Scientist: Which surface of the target does the binder cover?

Colleague: A patch of strands and adjoining loops on argininosuccinate lyase from an Ignavibacteria bacterium, possibly just one domain of it. Every structure and effect on binding here is computed, not measured.

Scientist: The target sequence is MKKAFYLAVFAVLFFAASQEVSAQAAQDFTLVNQTGVSIYQLHVSPSDTKMWGDDVLASGVLNSGTQTGIVFSPANEVCLYDIKVTDKDGSSLYWTGVDLCKYAEITLYYDFDKAEGTATFK

The starting binder, a 91-residue minibinder, is LNARIELAYKQFKKYAKKQGLKGDPKIAADLWLEQQFELKDAGASKLAEDRVYAKYRKLAEKNGIDFDDFLDLQERFWRSPYSPNLIQKPQ

Structure prediction before any mutation:
């Protein structure tokens, strides 16, 4: 009579998915350009910081009808940001106190008849 | 002054010295920090922004700093390993 084998099949039911190593920051967002003009510069900085820092687009251009992902690295705990977009002529639109911990998509519009920029936050 | 701004100031001063900007690196870093504050305070006002550039052109020249070289250094700094980036890049 053969013994039962004692080979313990170590079936560790681990929730390996529960050990996420997230590189994605809570502040990551998509910027959607629906203004009708190309965006040549993008500045995003904490509302409590007194400087804009670098143009996030660098040499890139965000054409109307397109979008881009804005990635924060390293992740931080700051939620409130100021955002400025600038066209090729140096004209700008500006939003302050944007809660990037709450919103992940910002869509920009421009009304040429009223000369007014607007944004939606989702 | 928060820690990110203090680091940026120290790193800009080192960068200005390493790149050989004419003038005192400490004065250049002081002017750079003040200009950065005033540029953000200008918000989206092109008129206010132009006034900031005009002001700091005069201050840089008074201290023997070529303002066009100073602006070029600032642009290169932000793209250099010296800058403490808050945001890596767009997608």

Is the variant with K to R at position 46 and Q to K at position 88 worse at binding than this start?

Colleague: No, it is predicted to be equivalent. In helix 3, R46 gains a hydrogen bond to the backbone of target D89. In the binder's tail loop, K88 trades a hydrogen bond with target S73 for a backbone pairing with V71. The start remains the running best.

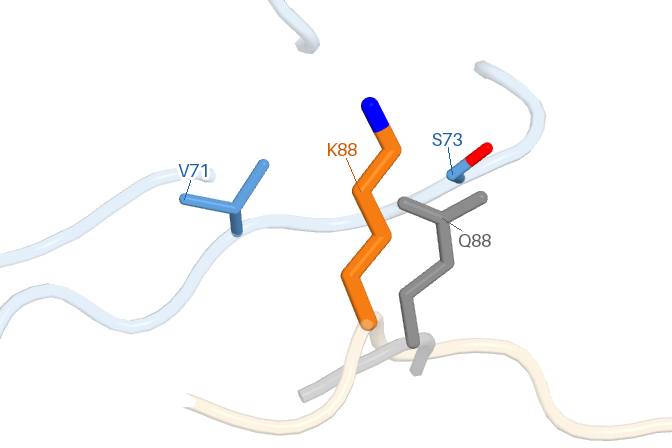
Q to K at position 88 near target V71 and S73, with the old side chain gray, the new orange and target residues blue. Throughout, dashed lines are the polar contacts of just the one model drawn; the description keeps to bonds found in a majority of the models.

Scientist: Would K to E at position 40 with Q to F at position 88 make a stronger or weaker candidate?

Colleague: Far weaker, it seems, with no reliable placement predicted. K40, in helix 2, hydrogen-bonds to target S45 and the backbones of P46 and T49, lies against K50, M51 and W52, and forms a salt bridge with D82. Glutamate would plausibly repel D82, though the tail swap may contribute.

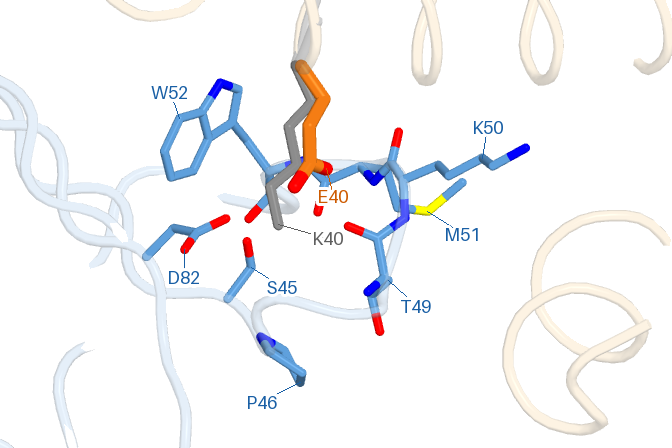
K to E at position 40, overlaid on the earlier pose near target S45, W52 and D82.

Scientist: Assess whether R to T at position 79 with Q to A at position 91 is likely to gain or lose affinity.

Colleague: Likely to lose a great deal, and the binder's placement becomes uncertain. R79 in helix 4 only grazes target D54 and A58, and terminal Q91 has no lasting contact, so the contacts don't explain it.

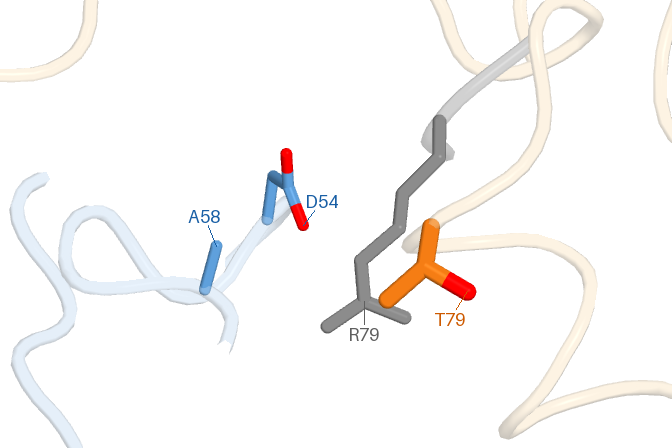
R to T at position 79 near target D54 and A58.

Scientist: What's the verdict on R to Y at position 4 with K to P at position 89?

Colleague: Neutral, with predicted binding about unchanged. In helix 1, Y4 replaces a hydrogen bond to target T49 with packing against T49 and M51, perhaps an even trade. Either residue at 89 just brushes target V56. Neither swap is kept.

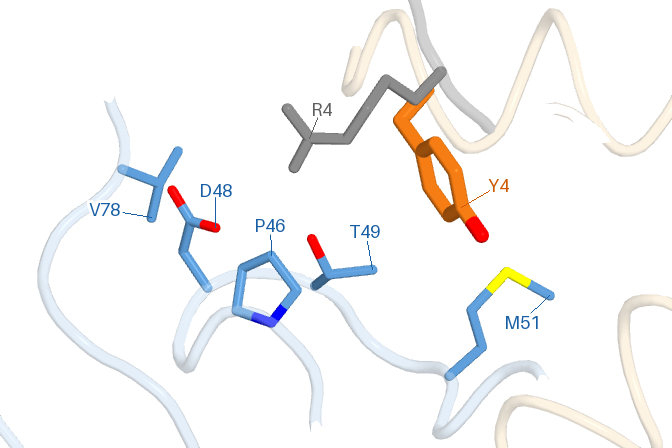
R to Y at position 4 near target T49 and M51.

Scientist: Does K to W at position 40 with W to Q at position 78 reduce affinity?

Colleague: Yes, predicted affinity falls sharply, and no dependable pose emerges. Tryptophan cannot reproduce lysine's charged network, while helix 4 loses the ring that rests on target G53 and D54. Either could be responsible.

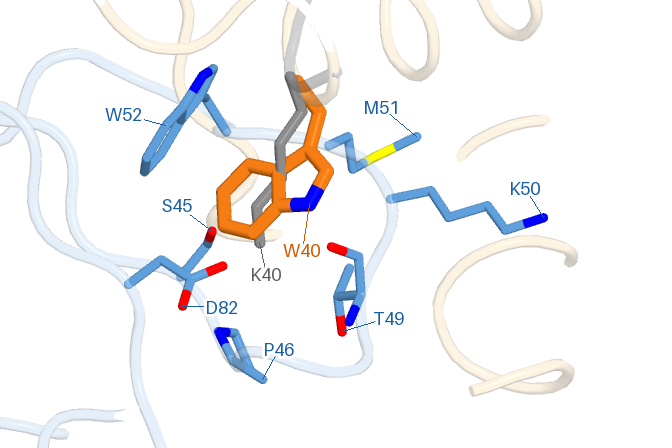
K to W at position 40, overlaid on the earlier pose near target M51, W52 and D82.

Scientist: Is L to K at position 39 with P to W at position 90 worse than the running best?

Colleague: Yes, it is predicted to be worse. Position 39 skims target W52 either way. W90 leaves proline's contact with target V56 for G69 and V71, and binder Q88 stops packing against S73. The bulky ring may displace the tail.

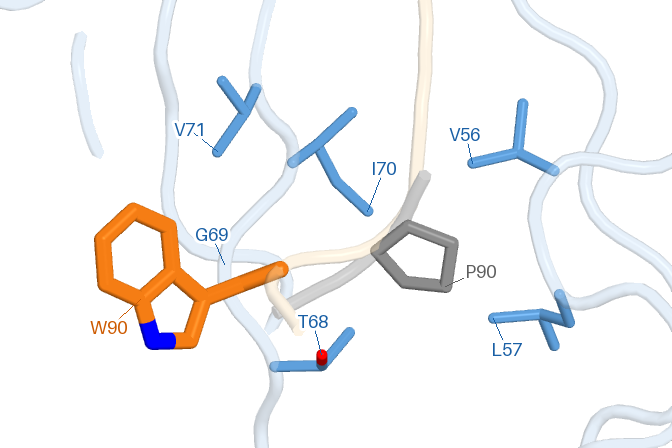
P to W at position 90 near target V56, G69 and V71.

Scientist: Would F to Y at position 37 with K to Q at position 40 be stronger or weaker?

Colleague: Much weaker, it seems, without a trustworthy predicted pose. Glutamine can hydrogen-bond but has no charge to offer target D82. Tyrosine also adds a hydroxyl where F37 meets target K50 and M51, so the blame may be shared.

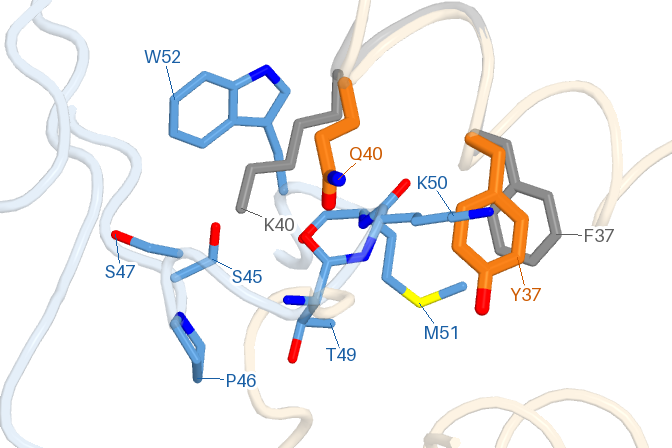
F to Y at position 37 and K to Q at position 40, overlaid on the earlier pose near target K50, M51 and W52.

Scientist: Assess K to E at position 26 with Q to K at position 88.

Colleague: Likely to gain affinity, and it becomes the running best. K88 again pairs with target V71's backbone, and binder I87 picks up I70, though P90 leaves V56. Position 26, in helix 2, has no persistent contact either way. Since K88 appeared in a neutral variant, I can't credit it alone.

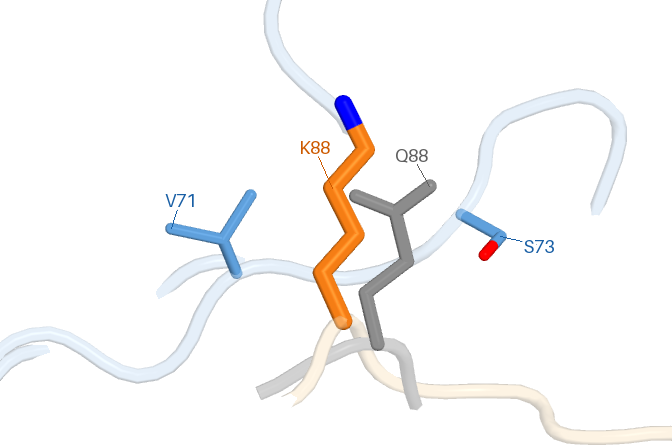
Q to K at position 88 near target V71 and S73.

Scientist: What's the verdict on W to V at position 32 with K to L at position 40?

Colleague: Strongly unfavourable in the prediction, with no settled pose. Leucine offers packing but no side-chain hydrogen bonds or salt bridge. Valine also removes the helix 2 ring that touches target M51.

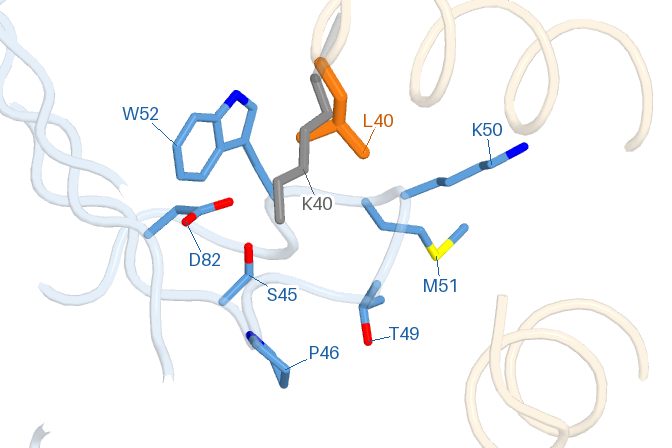
K to L at position 40, overlaid on the earlier pose near target M51, W52 and D82.

Scientist: Does I to E at position 5 with K to E at position 14 reduce affinity?

Colleague: No, predicted affinity rises greatly, making this the running best. I5 had no stable contact in the previous one, whereas E5 hydrogen-bonds to target K50's backbone and meets M51, as binder A8 now does too. Helix 1 may sit more snugly, although E14, which makes no lasting contact, could also matter.

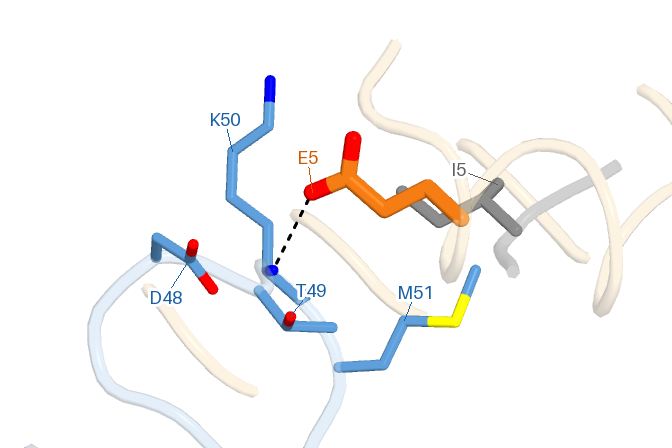
I to E at position 5 near target K50 and M51.

Scientist: Is K to R at position 40 with K to V at position 88 worse than the running best?

Colleague: Yes, far worse, by prediction. R40 keeps the salt bridge to target D82 but loses the S45 hydrogen bond. V88 abandons the backbone pairing with target V71 to lie against V56, I70 and F72. Arginine's broader tip may fit poorly, or the rearranged tail may be costly.

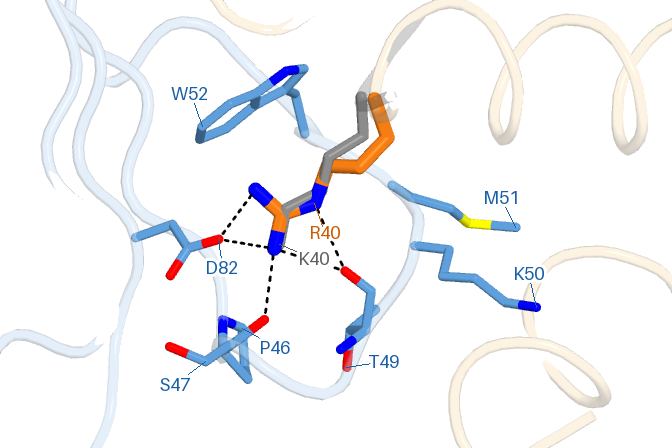
K to R at position 40 near target P46, T49 and D82.

Scientist: Would K to H at position 40 with A to S at position 44 be stronger or weaker?

Colleague: Weaker, the prediction suggests. H40 still lies along target K50, M51 and W52, but lysine's hydrogen bonds and salt bridge vanish, probably because histidine is shorter and mostly uncharged. In the following loop, S44 retains alanine's packing and adds a backbone hydrogen bond to target S92, apparently without compensating.

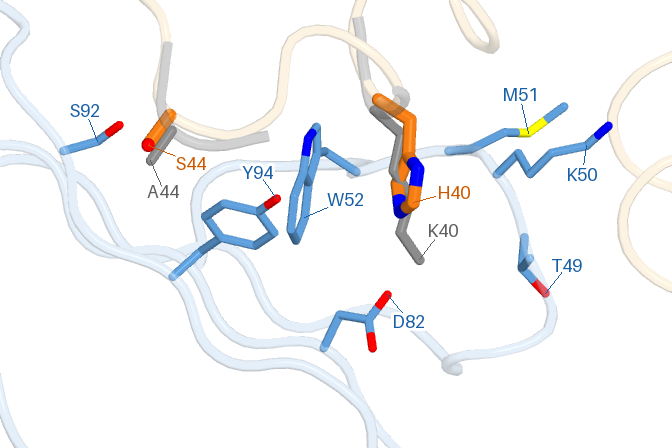
K to H at position 40 and A to S at position 44 near target W52, D82 and S92.

Scientist: Assess A to V at position 8 with Q to M at position 35.

Colleague: Likely to gain affinity, so both carry forward into the running best. Position 8 touches target M51 before and after, and the larger valine may cover that hydrophobic side chain better, even as binder W32 loses it. Position 35, in helix 2, makes no consistent contact, but its share is unresolved.

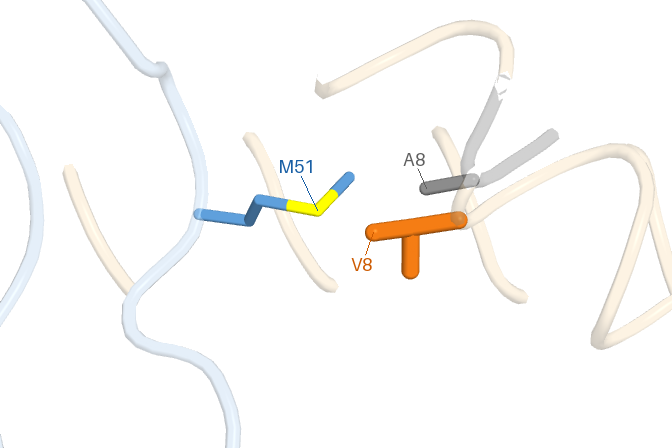
A to V at position 8 beside target M51.

Scientist: What's the verdict on L to V at position 39 with K to H at position 40?

Colleague: Unfavourable, with weaker binding expected. V39, like leucine, only grazes target W52. H40 keeps a hydrogen bond to target T49's backbone but loses S45, P46 and D82, again suggesting that packing cannot replace lysine's polar network.

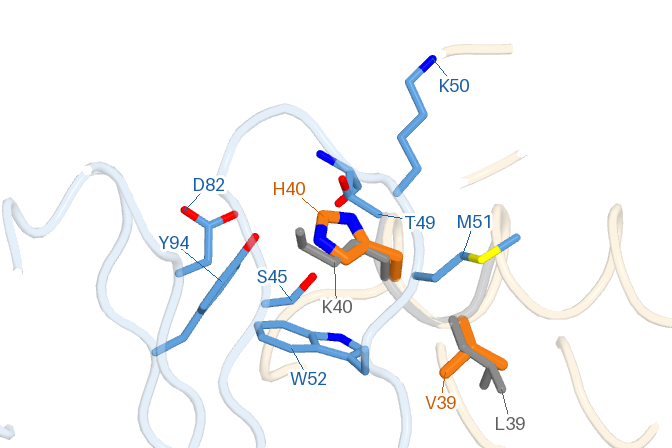
L to V at position 39 and K to H at position 40 near target T49, W52 and D82.

Scientist: Does R to E at position 4 with Q to M at position 91 reduce affinity?

Colleague: Yes, predicted affinity decreases. R4 rests against target T49, which E4 scarcely reaches. M91 makes no lasting contact, yet binder L86, I87 and K89 lose their contacts with target P46, I70 and D54, respectively. That loosening of the tail may matter, whichever swap causes it.

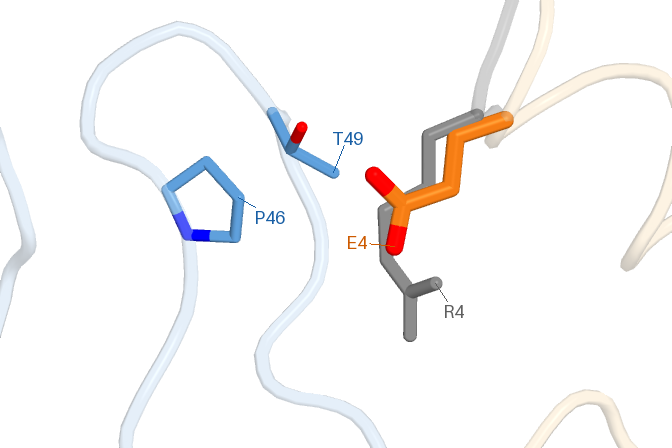
R to E at position 4 near target P46 and T49.

Scientist: Is K to I at position 88 with K to R at position 89 worse than the running best?

Colleague: Yes, it is modelled as worse. I88 preserves the contacts with target V71 and S73. R89 keeps the salt bridge K89 now makes with target D54 and adds a hydrogen bond to D55's backbone. Binder I87 loses target I70, but the contacts offer little other explanation.

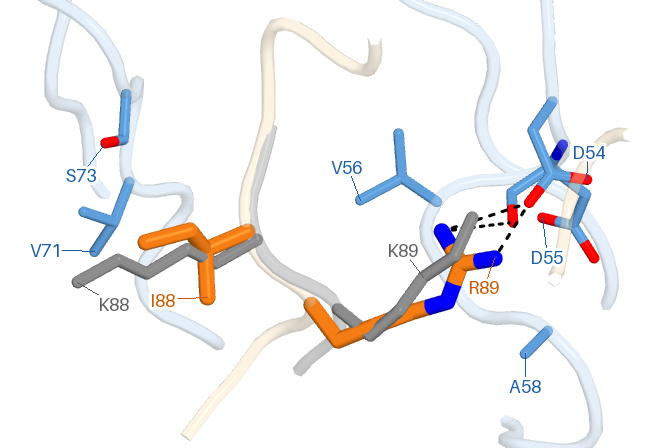
K to I at position 88 and K to R at position 89 near target D54, D55 and V71.

Scientist: Would K to R at position 40 with N to F at position 85 be stronger or weaker?

Colleague: Far weaker, by prediction. R40 reproduces lysine's contacts, so those don't explain it. Loop residue N85 only skimmed target D54 and S73, whereas F85 settles against W52 and G53. The binder also loses contacts with target L93, I70 and D54, so either larger side chain may disturb the fit.

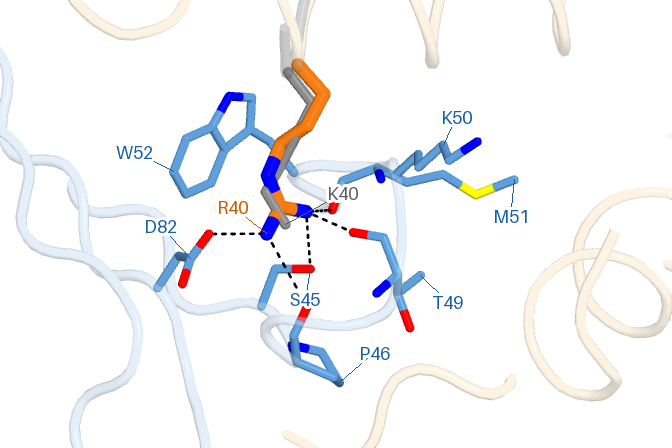
K to R at position 40 near target S45, M51 and D82.

Scientist: Assess R to E at position 4 with E to K at position 49.

Colleague: Likely to lose affinity. E4 trades packing on target T49 for a hydrogen bond to it. In helix 3, binder K49 forfeits glutamate's salt bridge to target K84, a plausible cost, though the other variant with E4 also falls behind.

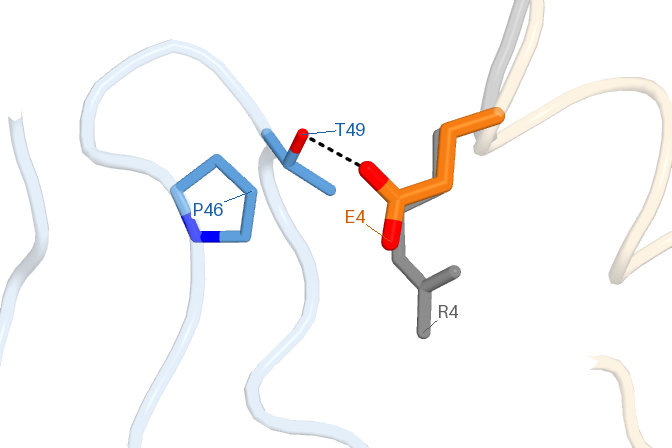
R to E at position 4 near target P46 and T49.

Scientist: What's the verdict on Q to L at position 36 with K to L at position 89?

Colleague: Unfavourable, with weaker predicted binding. In helix 2, L36 touches target M51 just as glutamine does. L89 surrenders the salt bridge with target D54 for packing against V56 and L57, possibly a poor exchange.

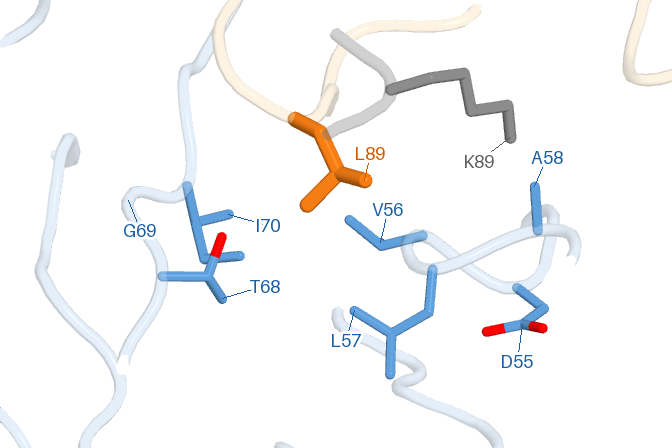
K to L at position 89 near target V56 and L57.

Scientist: Which design comes out best overall?

Colleague: The one carrying E5, V8, E14, E26, M35 and K88. It has a confidently modelled interface and is predicted to bind far better than the start. Its sequence is LNAREELVYKQFKEYAKKQGLKGDPEIAADLWLEMQFELKDAGASKLAEDRVYAKYRKLAEKNGIDFDDFLDLQERFWRSPYSPNLIKKPQ

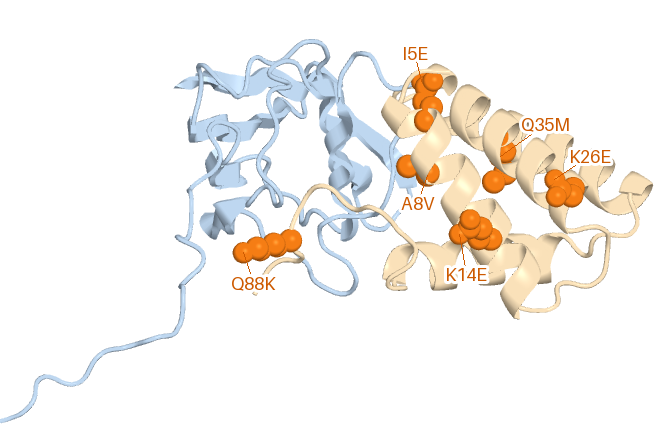
The final complex, with the target pale blue, the binder pale orange and changed side chains as orange spheres.

Scientist: So what does this target want from a binder?

Colleague: The predictions favor lysine at position 40, whose slender chain lies along target K50 to W52 while its charged tip serves S45, the loop backbone and D82. Every variant replacing it falls behind, even with arginine, although each carries a second swap.

Around it, they favor glutamate at 5 for target K50's backbone, valine at 8 against M51, and aromatic F37 and W78 against the same loop. Small A44 fits against target S92 to Y94, and acidic E49 meets target K84. In the tail, hydrophobic I87 covers target V44, V56, I70 and F72, K88 pairs backbones with V71, and K89 reaches D54.

The predictions argue against breaking those salt bridges, putting glutamate at 4, or adding bulky rings at 85 or 90, with the caveat that paired swaps leave individual causes uncertain.